The starting design is a nanobody (VHH) of 118 residues, and the modelling finds no dependable way to seat it on its target, a protein tyrosine phosphatase family protein from Verrucomicrobiae. All structures and binding effects here come from computation, with nothing measured at the bench.

Target sequence: MSNLEHIRNFLRINDQLATSGMPKPEDFVAMQRSGFEVVINLALPTSDDAVSNEGELVSAQGMTYVHIPVKFEAPQTSDFERFSRMLRACDGQKVFVHCAANFRVSAFVFLHRVRHGADRSVAEQDLTRVWEPDDRWREFLNNSLLGWGLPPLQNNSP

Starting nanobody: EVQLQASGGGLVQPGGSLRLSCAASGITSRPLLPSWYRQAPGKQREVVATITSLGRTNYQDSVEGRFTISRDMAKNTVYLQMNSLKPEDTAVYFCNAWIFEGGLKEYWGQGTQVTVSS

Co-folded model of the target and the binder:
Amino acid sequence: MSNLEHIRNFLRINDQLATSGMPKPEDFVAMQRSGFEVVINLALPTSDDAVSNEGELVSAQGMTYVHIPVKFEAPQTSDFERFSRMLRACDGQKVFVHCAANFRVSAFVFLHRVRHGADRSVAEQDLTRVWEPDDRWREFLNNSLLGWGLPPLQNNSP
Amino acid sequence: EVQLQASGGGLVQPGGSLRLSCAASGITSRPLLPSWYRQAPGKQREVVATITSLGRTNYQDSVEGRFTISRDMAKNTVYLQMNSLKPEDTAVYFCNAWIFEGGLKEYWGQGTQVTVSS
């Protein structure tokens, strides 16, 4: 059994994509052993528990490391677009995406999946298994959806 | 200064009940994803229950149906009602939340011991 499920706020999206909060240095070995090929980090380098040599650790396992820092308090469309293009470039590879708490990641993965035709209700379920986005992130998500001609998030909790 | 204060632990017989409380102080924003974790001797800390800002709850399979997480938003307090306690529930229980105070950070309360023994 893989040890990856102990990582904070871990969520397996499908056979090719898993998400989480901040891993520990030893988790990158476990990612490689589980067949992951790419690690994308959306946390700031200044995040608590950030692994200062993460790129070195990931690369030492033969995996590709991508760092796209996203400020939790100020998500930008350009951050999402950079992430989404990178994730598309990784089609056919097994990708692990993390930040500090999986809040930023789950939101960006939601947008990516919906824009590329995933079942809306399934994508919303996966997002809300991690968190119900706060007002700032809900506004960012809804502005993105609206810009694509899609309905905004409903009150997606009772 | 942000603090989470956990309380309510104790010694109880199998089948008994306890109610844990976790109060947040020193905050200016609502805690995100308040949770209860537990750590048994020699084991890793594991999530027991979570509650979202809109009240959605999730439970570890082993406690579902026996434990109930709830919150009082006016008091910034999260509760864990533990019923039908079993010896395997013996652990130190920790409350946890993510709070934005100049940056998004994870906070932990001090542990409170729950011991289920005859």
């Amino acid at each position: 059994m893989s040890n990856l499920e102990h990582i904070r706020n871990f969520l397996r999206i499908n056979d090719q994509l898993a998400t989480s909060g901040m891993p520990k240095p030893e988790d990158f070995v476990a990612m490689q052993r589980s067949g992951f090929e790419v690690v994308i980090n959306l946390a700031l380098p200044t995040s608590d528990d950030a692994v200062s040599n993460e790129g070195e650790l990931v690369s030492a396992q033969g995996m590709t490391y991508v760092h796209i820092p996203v400020k939790f308090e100020a998500p930008q469309t350009s951050d999402f677009e950079r992430f989404s293009r990178m994730l598309r470039a990784c089609d056919g590879q097994k990708v692990f995406v993390h930040c500090a708490a999986n809040f930023r990641v789950s939101a960006f993965v939601f947008l990516h999946r919906v824009r590329h035709g995933a079942d809306r209700s399934v994508a919303e379920q996966d997002l809300t298994r991690v968190w119900e986005p706060d007002d700032r992130w809900r506004e960012f998500l809804n502005n993105s959806l609206l810009g694509w001609g899609l309905p905004p998030l409903q009150n997606n909790s009772p | 200064e942000v603090q989470l204060q956990a309380s309510g632990g104790g010694l109880v017989q199998p089948g008994g009940s306890l109610r844990l409380s976790c109060a947040a102080s020193g905050i200016t924003s609502r805690p995100l994803l308040p949770s209860w974790y537990r750590q048994a001797p020699g084991k890793q800390r594991e999530v027991v229950a979570t509650i979202t800002s809109l009240g959605r709850t999730n439970y570890q399979d082993s406690v579902e149906g026996r434990f109930t997480i709830s919150r009082d938003m006016a008091k910034n307090t999260v509760y864990l009602q533990m019923n039908s306690l079993k010896p395997e529930d013996t652990a130190v229980y920790f409350c946890n939340a993510w709070i934005f105070e100049g940056g998004l950070k994870e906070y932990w309360g001090q542990g409170t011991q729950v011991t289920v023994s005859s």

Numbering runs sequentially along each chain, without an antibody scheme. Every swap is in the nanobody, and each variant is built on and compared with the best design so far.

## Variant 1: L104→F

L104→F in CDR3 is predicted to be harmful, so leucine stays. The nanobody has no reliable pose with either side chain, which leaves no contacts to explain why the aromatic ring does worse.

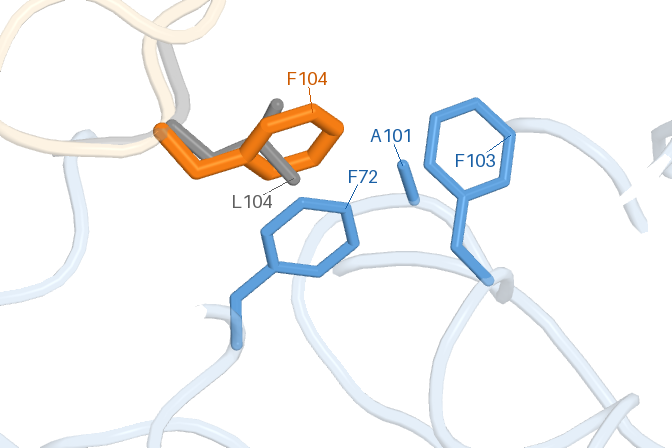
L104→F near target F72, A101 and F103, with the old side chain gray, the new one orange and target residues blue. Throughout, dashed lines are the polar contacts of just the one model drawn; only those that persist from model to model count as bonds in the text.

## Variant 2: L32→G and L54→F

Together, L32→G in CDR1 and L54→F in CDR2 are predicted to be harmful, and neither is kept. One removes a hydrophobic side chain and the other enlarges one, but the placement stays uncertain and their effects cannot be separated.

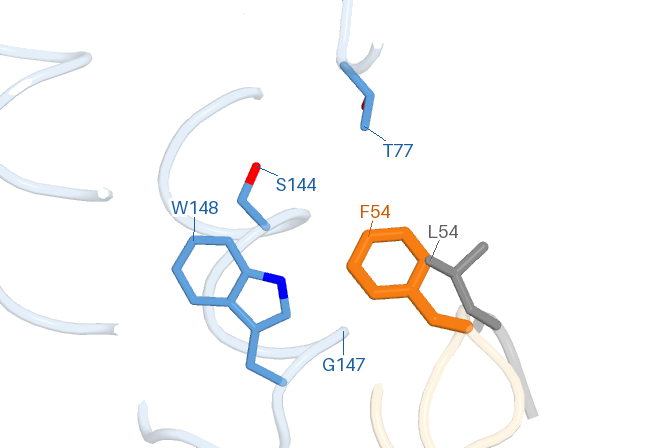
L54→F with target T77, S144, G147 and W148, the old binder laid onto the new pose.

## Variant 3: L32→I

The CDR1 swap L32→I is predicted to be harmless, with no real gain. A pose does emerge, with I32 against target F72, F103 and W131, an aromatic patch that suits a hydrophobic side chain. The starting design remains the best so far.

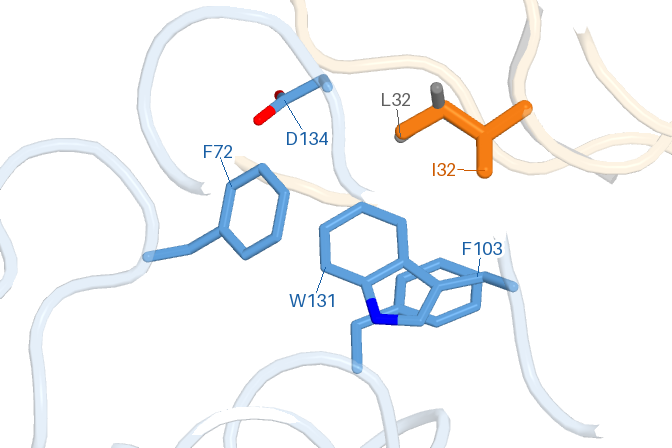
L32→I beside target F72, F103, W131 and D134.

## Variant 4: G55→M

In CDR2, G55→M is predicted to be helpful and is carried forward. The previously unsettled nanobody now has a pose, yet M55 makes no lasting contact with the target. Replacing a flexible glycine might change the loop's preferred shape, but the contacts don't explain the gain.

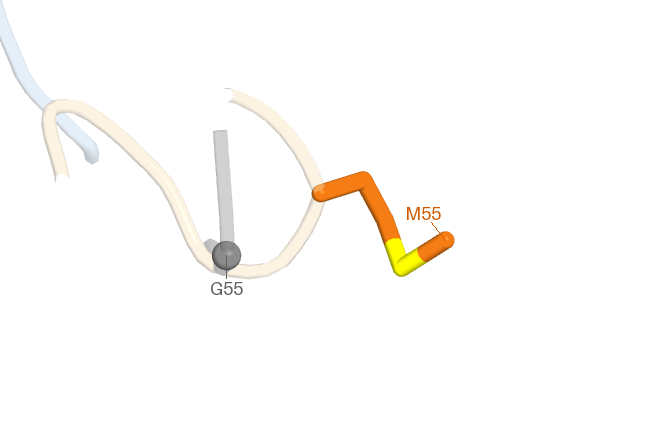
G55→M, the old binder laid onto the new pose, with no target residue close enough to draw.

## Variant 5: L54→R and G103→E

Pairing L54→R in CDR2 with G103→E in CDR3 is predicted to be helpful, and both stay. L54 only grazed target N156, whereas R54 lies against target R138 despite their shared positive charge. The nanobody's E103 just brushes target T46, where glycine had no steady partner.

Elsewhere, nanobody T52 moves from target R129 and V130 to E132, R56 gains a hydrogen bond to the backbone of target T128, and L32 leaves target W131. A better seated CDR2 may be the reason, though neither swap can be credited alone.

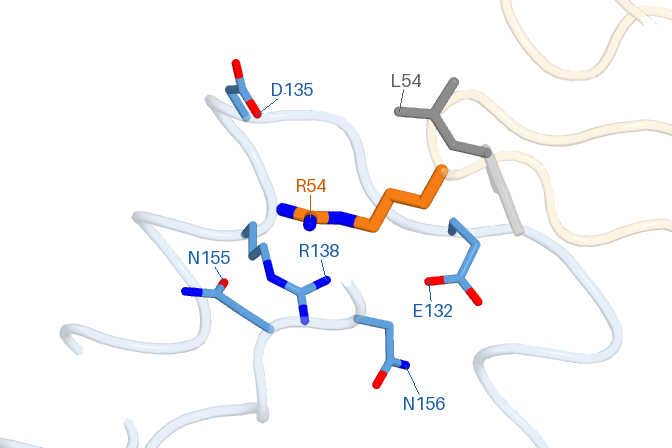
L54→R with target E132, D135, R138, N155 and N156, the old binder laid onto the new pose.

## Variant 6: F100→R

F100→R in CDR3 is predicted to be very harmful and is dropped. The phenylalanine rested on target F72 and E73, and with arginine there is no longer a trustworthy pose. The new positive charge may be repelled by nearby target R136.

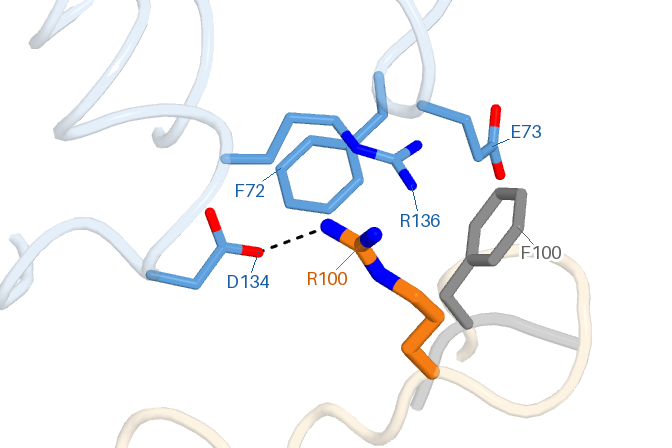
F100→R near target F72, E73, D134 and R136.

## Variant 7: F100→D

At the same position, F100→D is predicted to be harmless but no better, so phenylalanine stays. Aspartate gives up the packing on target F72 and E73 and forms a salt bridge with target R136, while several contacts shift elsewhere. The bridge plausibly makes up for the missing ring, which arginine could not do.

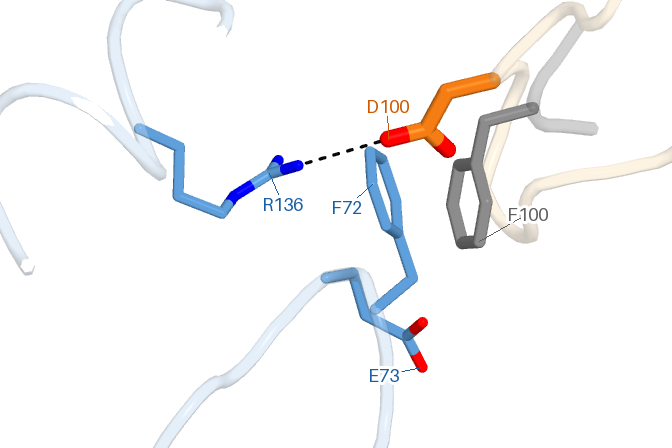
F100→D with target F72, E73 and R136.

## Variant 8: L32→A and R56→Q

The prediction for L32→A in CDR1 with R56→Q in CDR2 is strongly harmful, and both are discarded. L32 had covered target F72 and F103. R56 had lain along target T128 and E132, hydrogen bonding to the backbone of the first and forming a salt bridge with the second. With one side chain shortened and the other neutralized, the pose becomes uncertain, and either loss could be responsible.

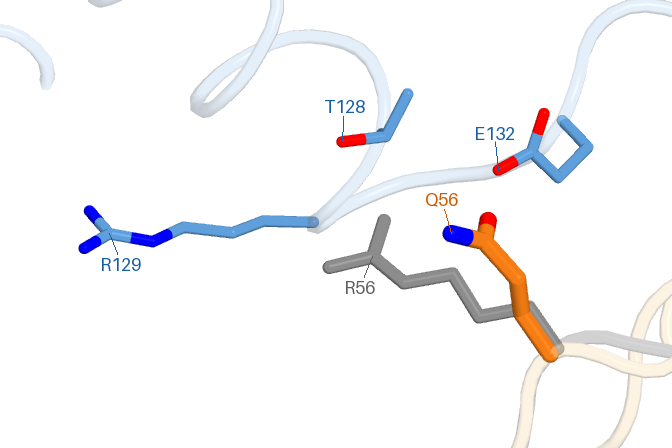
R56→Q with target T128, R129 and E132, the variant laid onto the earlier design's pose.

## Variant 9: L33→H

L33→H in CDR1 is predicted to be harmless, without earning a place. Histidine keeps leucine's contact with target F103, reaches W131 and hydrogen bonds to the backbone of V130. Meanwhile nanobody R56 loses its bond to the target's T128 backbone, which may offset those additions.

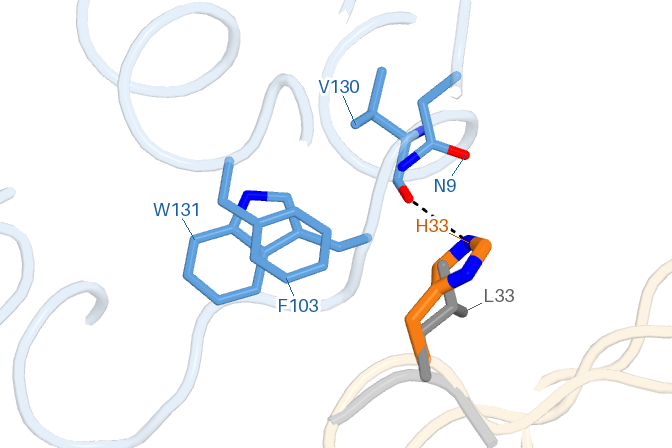
L33→H among target N9, F103, V130 and W131.

## Variant 10: E106→D

Shortening a CDR3 acid with E106→D is predicted to be helpful, giving a new best design so far. Aspartate retains the salt bridge to target R8 but not glutamate's packing against it, and nanobody N96 gains a hydrogen bond to that arginine. The shorter side chain may let R8 engage both partners. The gain comes even though D106 sits near the acidic target residues D48 and D49, and nanobody R56 lets go of target T128.

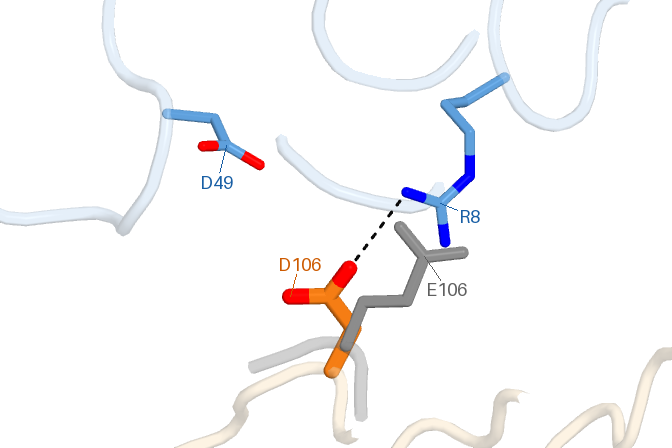
E106→D beside target R8 and D49.

## Variant 11: L32→E

Putting a charge into CDR1 with L32→E is predicted to be harmless, though leucine is retained. Glutamate keeps the contact with target F103, trades F72 for W131 and brings its negative charge close to D134. Its methylene groups probably supply enough packing to stand in for leucine.

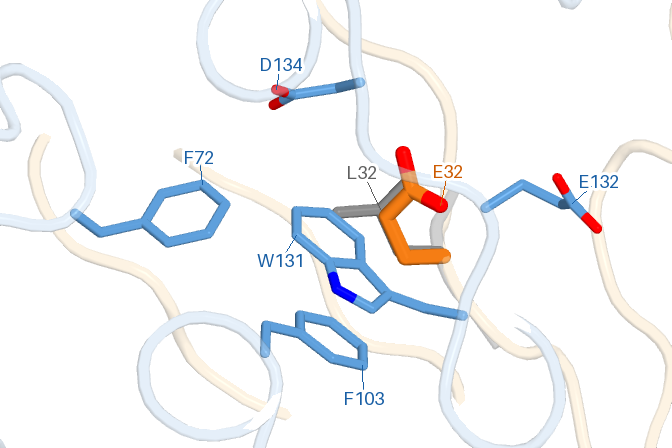
L32→E with target F72, F103, W131, E132 and D134.

## Variant 12: M55→G and I99→L

M55→G in CDR2 plus I99→L in CDR3 is predicted to be helpful, and the pair carries forward. The restored glycine lightly touches target E132 and P158, where methionine had no steady contact, and position 99 stays off the target either way. Nanobody T52 gains packing on target W131 and a hydrogen bond to E132. The credit cannot be divided, but methionine's earlier benefit evidently does not make it necessary in this changed background.

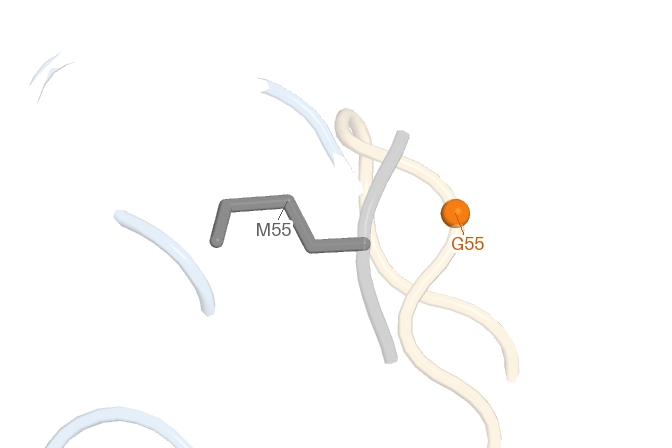
M55→G, the old binder laid onto the new pose, with no target residue near enough to draw.

## Variant 13: T52→S

Trimming CDR2 with T52→S is predicted to be harmless, and the best design so far is unchanged. Serine still touches and hydrogen bonds to target E132 but no longer reaches W131. Threonine's methyl group therefore seems to contribute little.

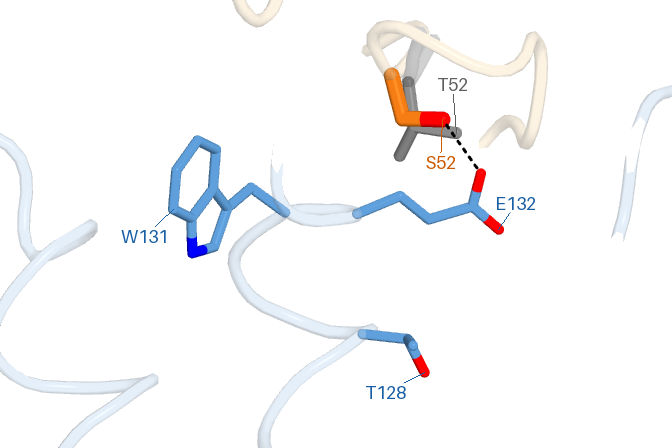
T52→S near target T128, W131 and E132.

## Variant 14: L104→I

The CDR3 swap L104→I is predicted to be severely harmful and is rejected. Leucine sat on target F72 and F103, but the pose shifts and isoleucine ends up against target R8, A100 and A101. Nanobody F100 moves onto target A100, A101 and F103, while both L32 and L33 lose that target phenylalanine.

Isoleucine is just as hydrophobic but branches closer to the backbone. Since phenylalanine also did worse here, albeit without a reliable pose, leucine's particular shape seems to matter.

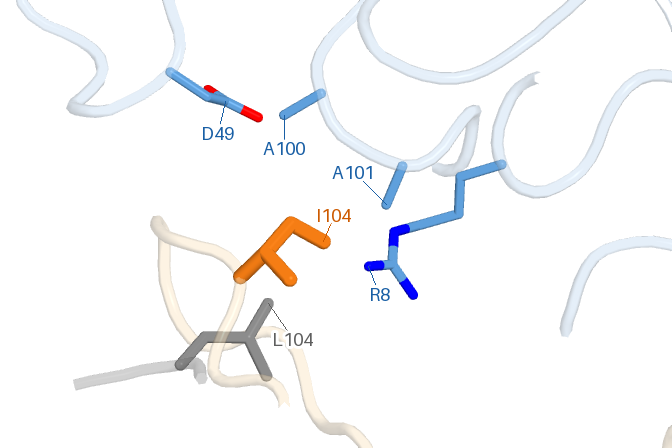
L104→I with target R8, D49, A100 and A101, the old binder laid onto the new pose.

## Variant 15: R54→L and W98→M

Combining R54→L in CDR2 with W98→M in CDR3 is predicted to be very harmful, so neither stays. L54 still lies on target E132 and adds a backbone hydrogen bond to it, but loses arginine's reach to P158. M98 keeps target A101 and F103 while giving up tryptophan's contacts with R8 and A100. Nanobody T52 and K105 also come away from target W131 and D48, respectively. Reduced surface coverage is a likely cause, though it cannot be pinned on one swap.

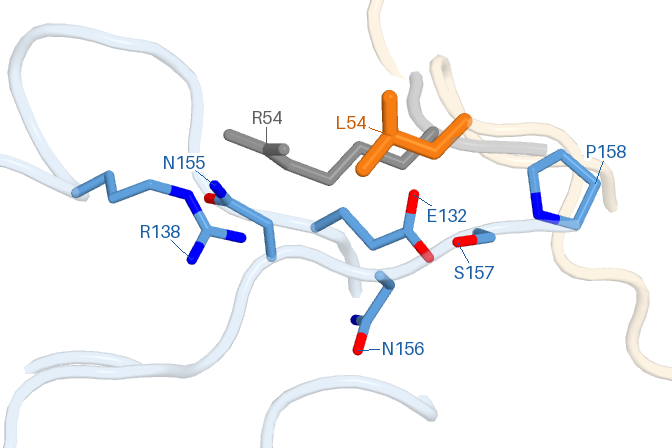
R54→L with target E132, R138, N156, S157 and P158.

## Variant 16: T52→S and F100→Y

T52→S in CDR2 with F100→Y in CDR3 is predicted to be harmless, with no improvement to carry forward. Tyrosine preserves the packing on target F72 and E73 and adds a hydrogen bond to E73. S52 touches target E132 but loses threonine's bond to it and its contact with W131, and nanobody R56 loses a bond to target T128. As serine alone changed little, the tyrosine hydroxyl appears to buy little too.

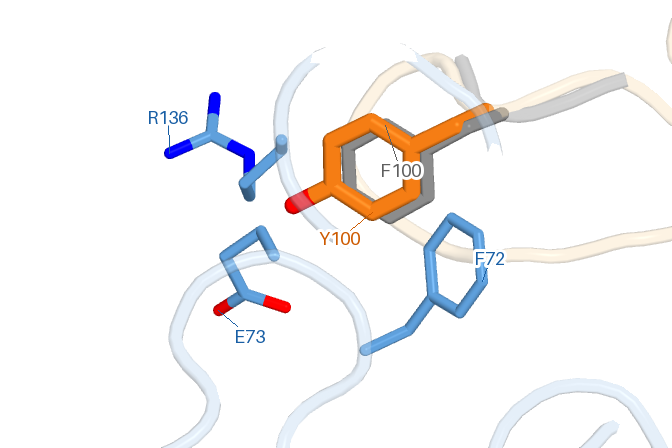
F100→Y beside target F72, E73 and R136.

## Variant 17: T52→G

Removing a CDR2 side chain with T52→G is predicted to be helpful, and it is kept. Threonine touched target W131 and E132 and hydrogen bonded to the latter, while glycine only skims E132. However, the backbones of nanobody S53 and G55 now bond to E132, and framework Q44 gains a hydrogen bond to target H6. Glycine probably provides room or flexibility that serine does not, letting the loop's main chain do the bonding.

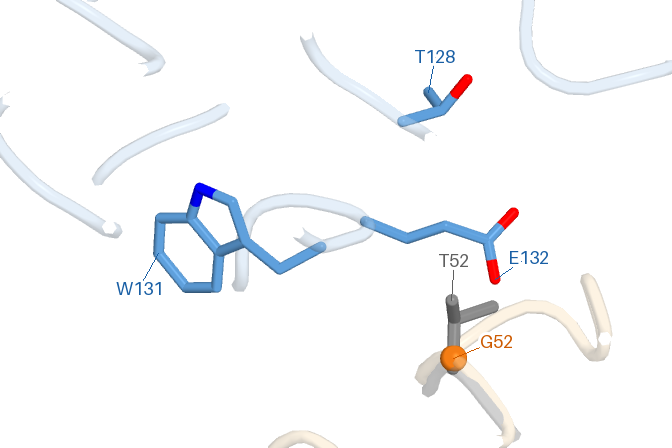
T52→G near target T128, W131 and E132.

## Variant 18: P34→M, R56→K and E101→D

The combination of P34→M in CDR1, R56→K in CDR2 and E101→D in CDR3 is predicted to be helpful, and all are kept. Nanobody positions 34 and 101 have no steady target contact before or after. Lysine preserves arginine's packing and hydrogen bonds at target T128 and E132, but no longer presses a positive charge against target R129.

Nanobody N58 gains a bond to the target's T128 backbone and L32 reaches target D134, while W98 leaves target A100 and the S53 backbone loses its bond to target E132. Relief of repulsion is plausible, but no variant isolates any of these swaps.

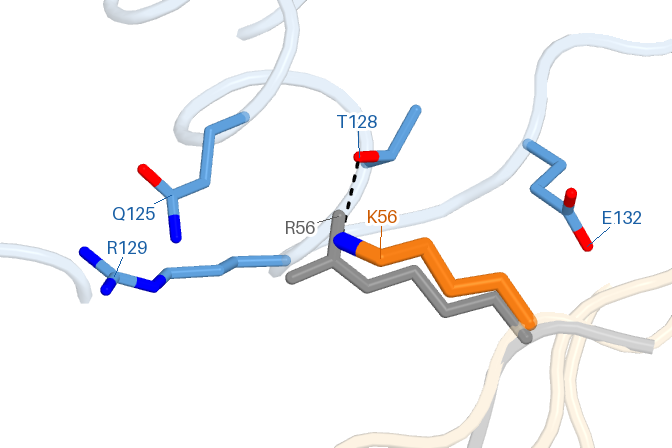
R56→K with target Q125, T128, R129 and E132.

## What this target wants

The best design overall comes from variant 18. It has a confidently modelled interface and is predicted to bind far better than the start.

Final nanobody: EVQLQASGGGLVQPGGSLRLSCAASGITSRPLLMSWYRQAPGKQREVVATIGSRGKTNYQDSVEGRFTISRDMAKNTVYLQMNSLKPEDTAVYFCNAWLFDGELKDYWGQGTQVTVSS

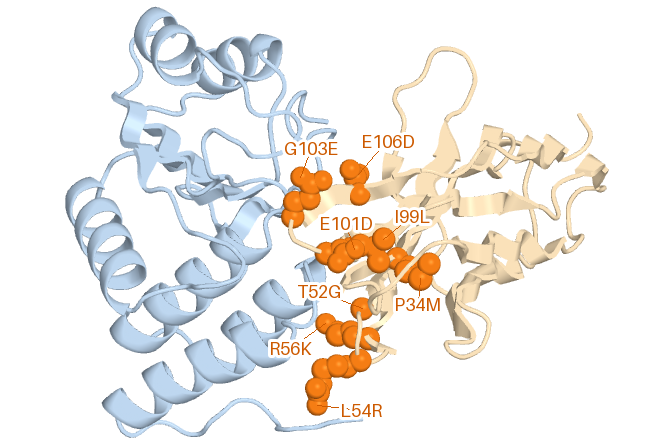
The final complex, with the target pale blue, the nanobody pale orange and side chains that differ from the start as orange spheres.

The predictions favor hydrophobic cover for target F72 and F103, supplied by nanobody L32, L33, W98, F100 and L104. Position 104 does best with leucine, and W98, which also reaches target R8, is worth preserving. There is more freedom at 32, which accepts isoleucine or glutamate, and at 33, which accepts histidine. Position 100 accommodates an aromatic ring, or an aspartate that pairs with target R136.

In CDR2, they favor glycine at 52 and a loop whose backbone, at R54, G55 and K56, hydrogen bonds to target E132. The long R54 side chain spreads over target R138, N156 and P158, while K56 and N58 bond to target T128. In CDR3, a short acid at 106 is preferred opposite target R8.

The predictions argue against arginine at nanobody position 100 and isoleucine or phenylalanine at 104. Glycine or alanine at 32, phenylalanine at 54, glutamine at 56, methionine at 98 and a return to leucine at 54 also call for caution, although each was predicted to be harmful only as part of a pair.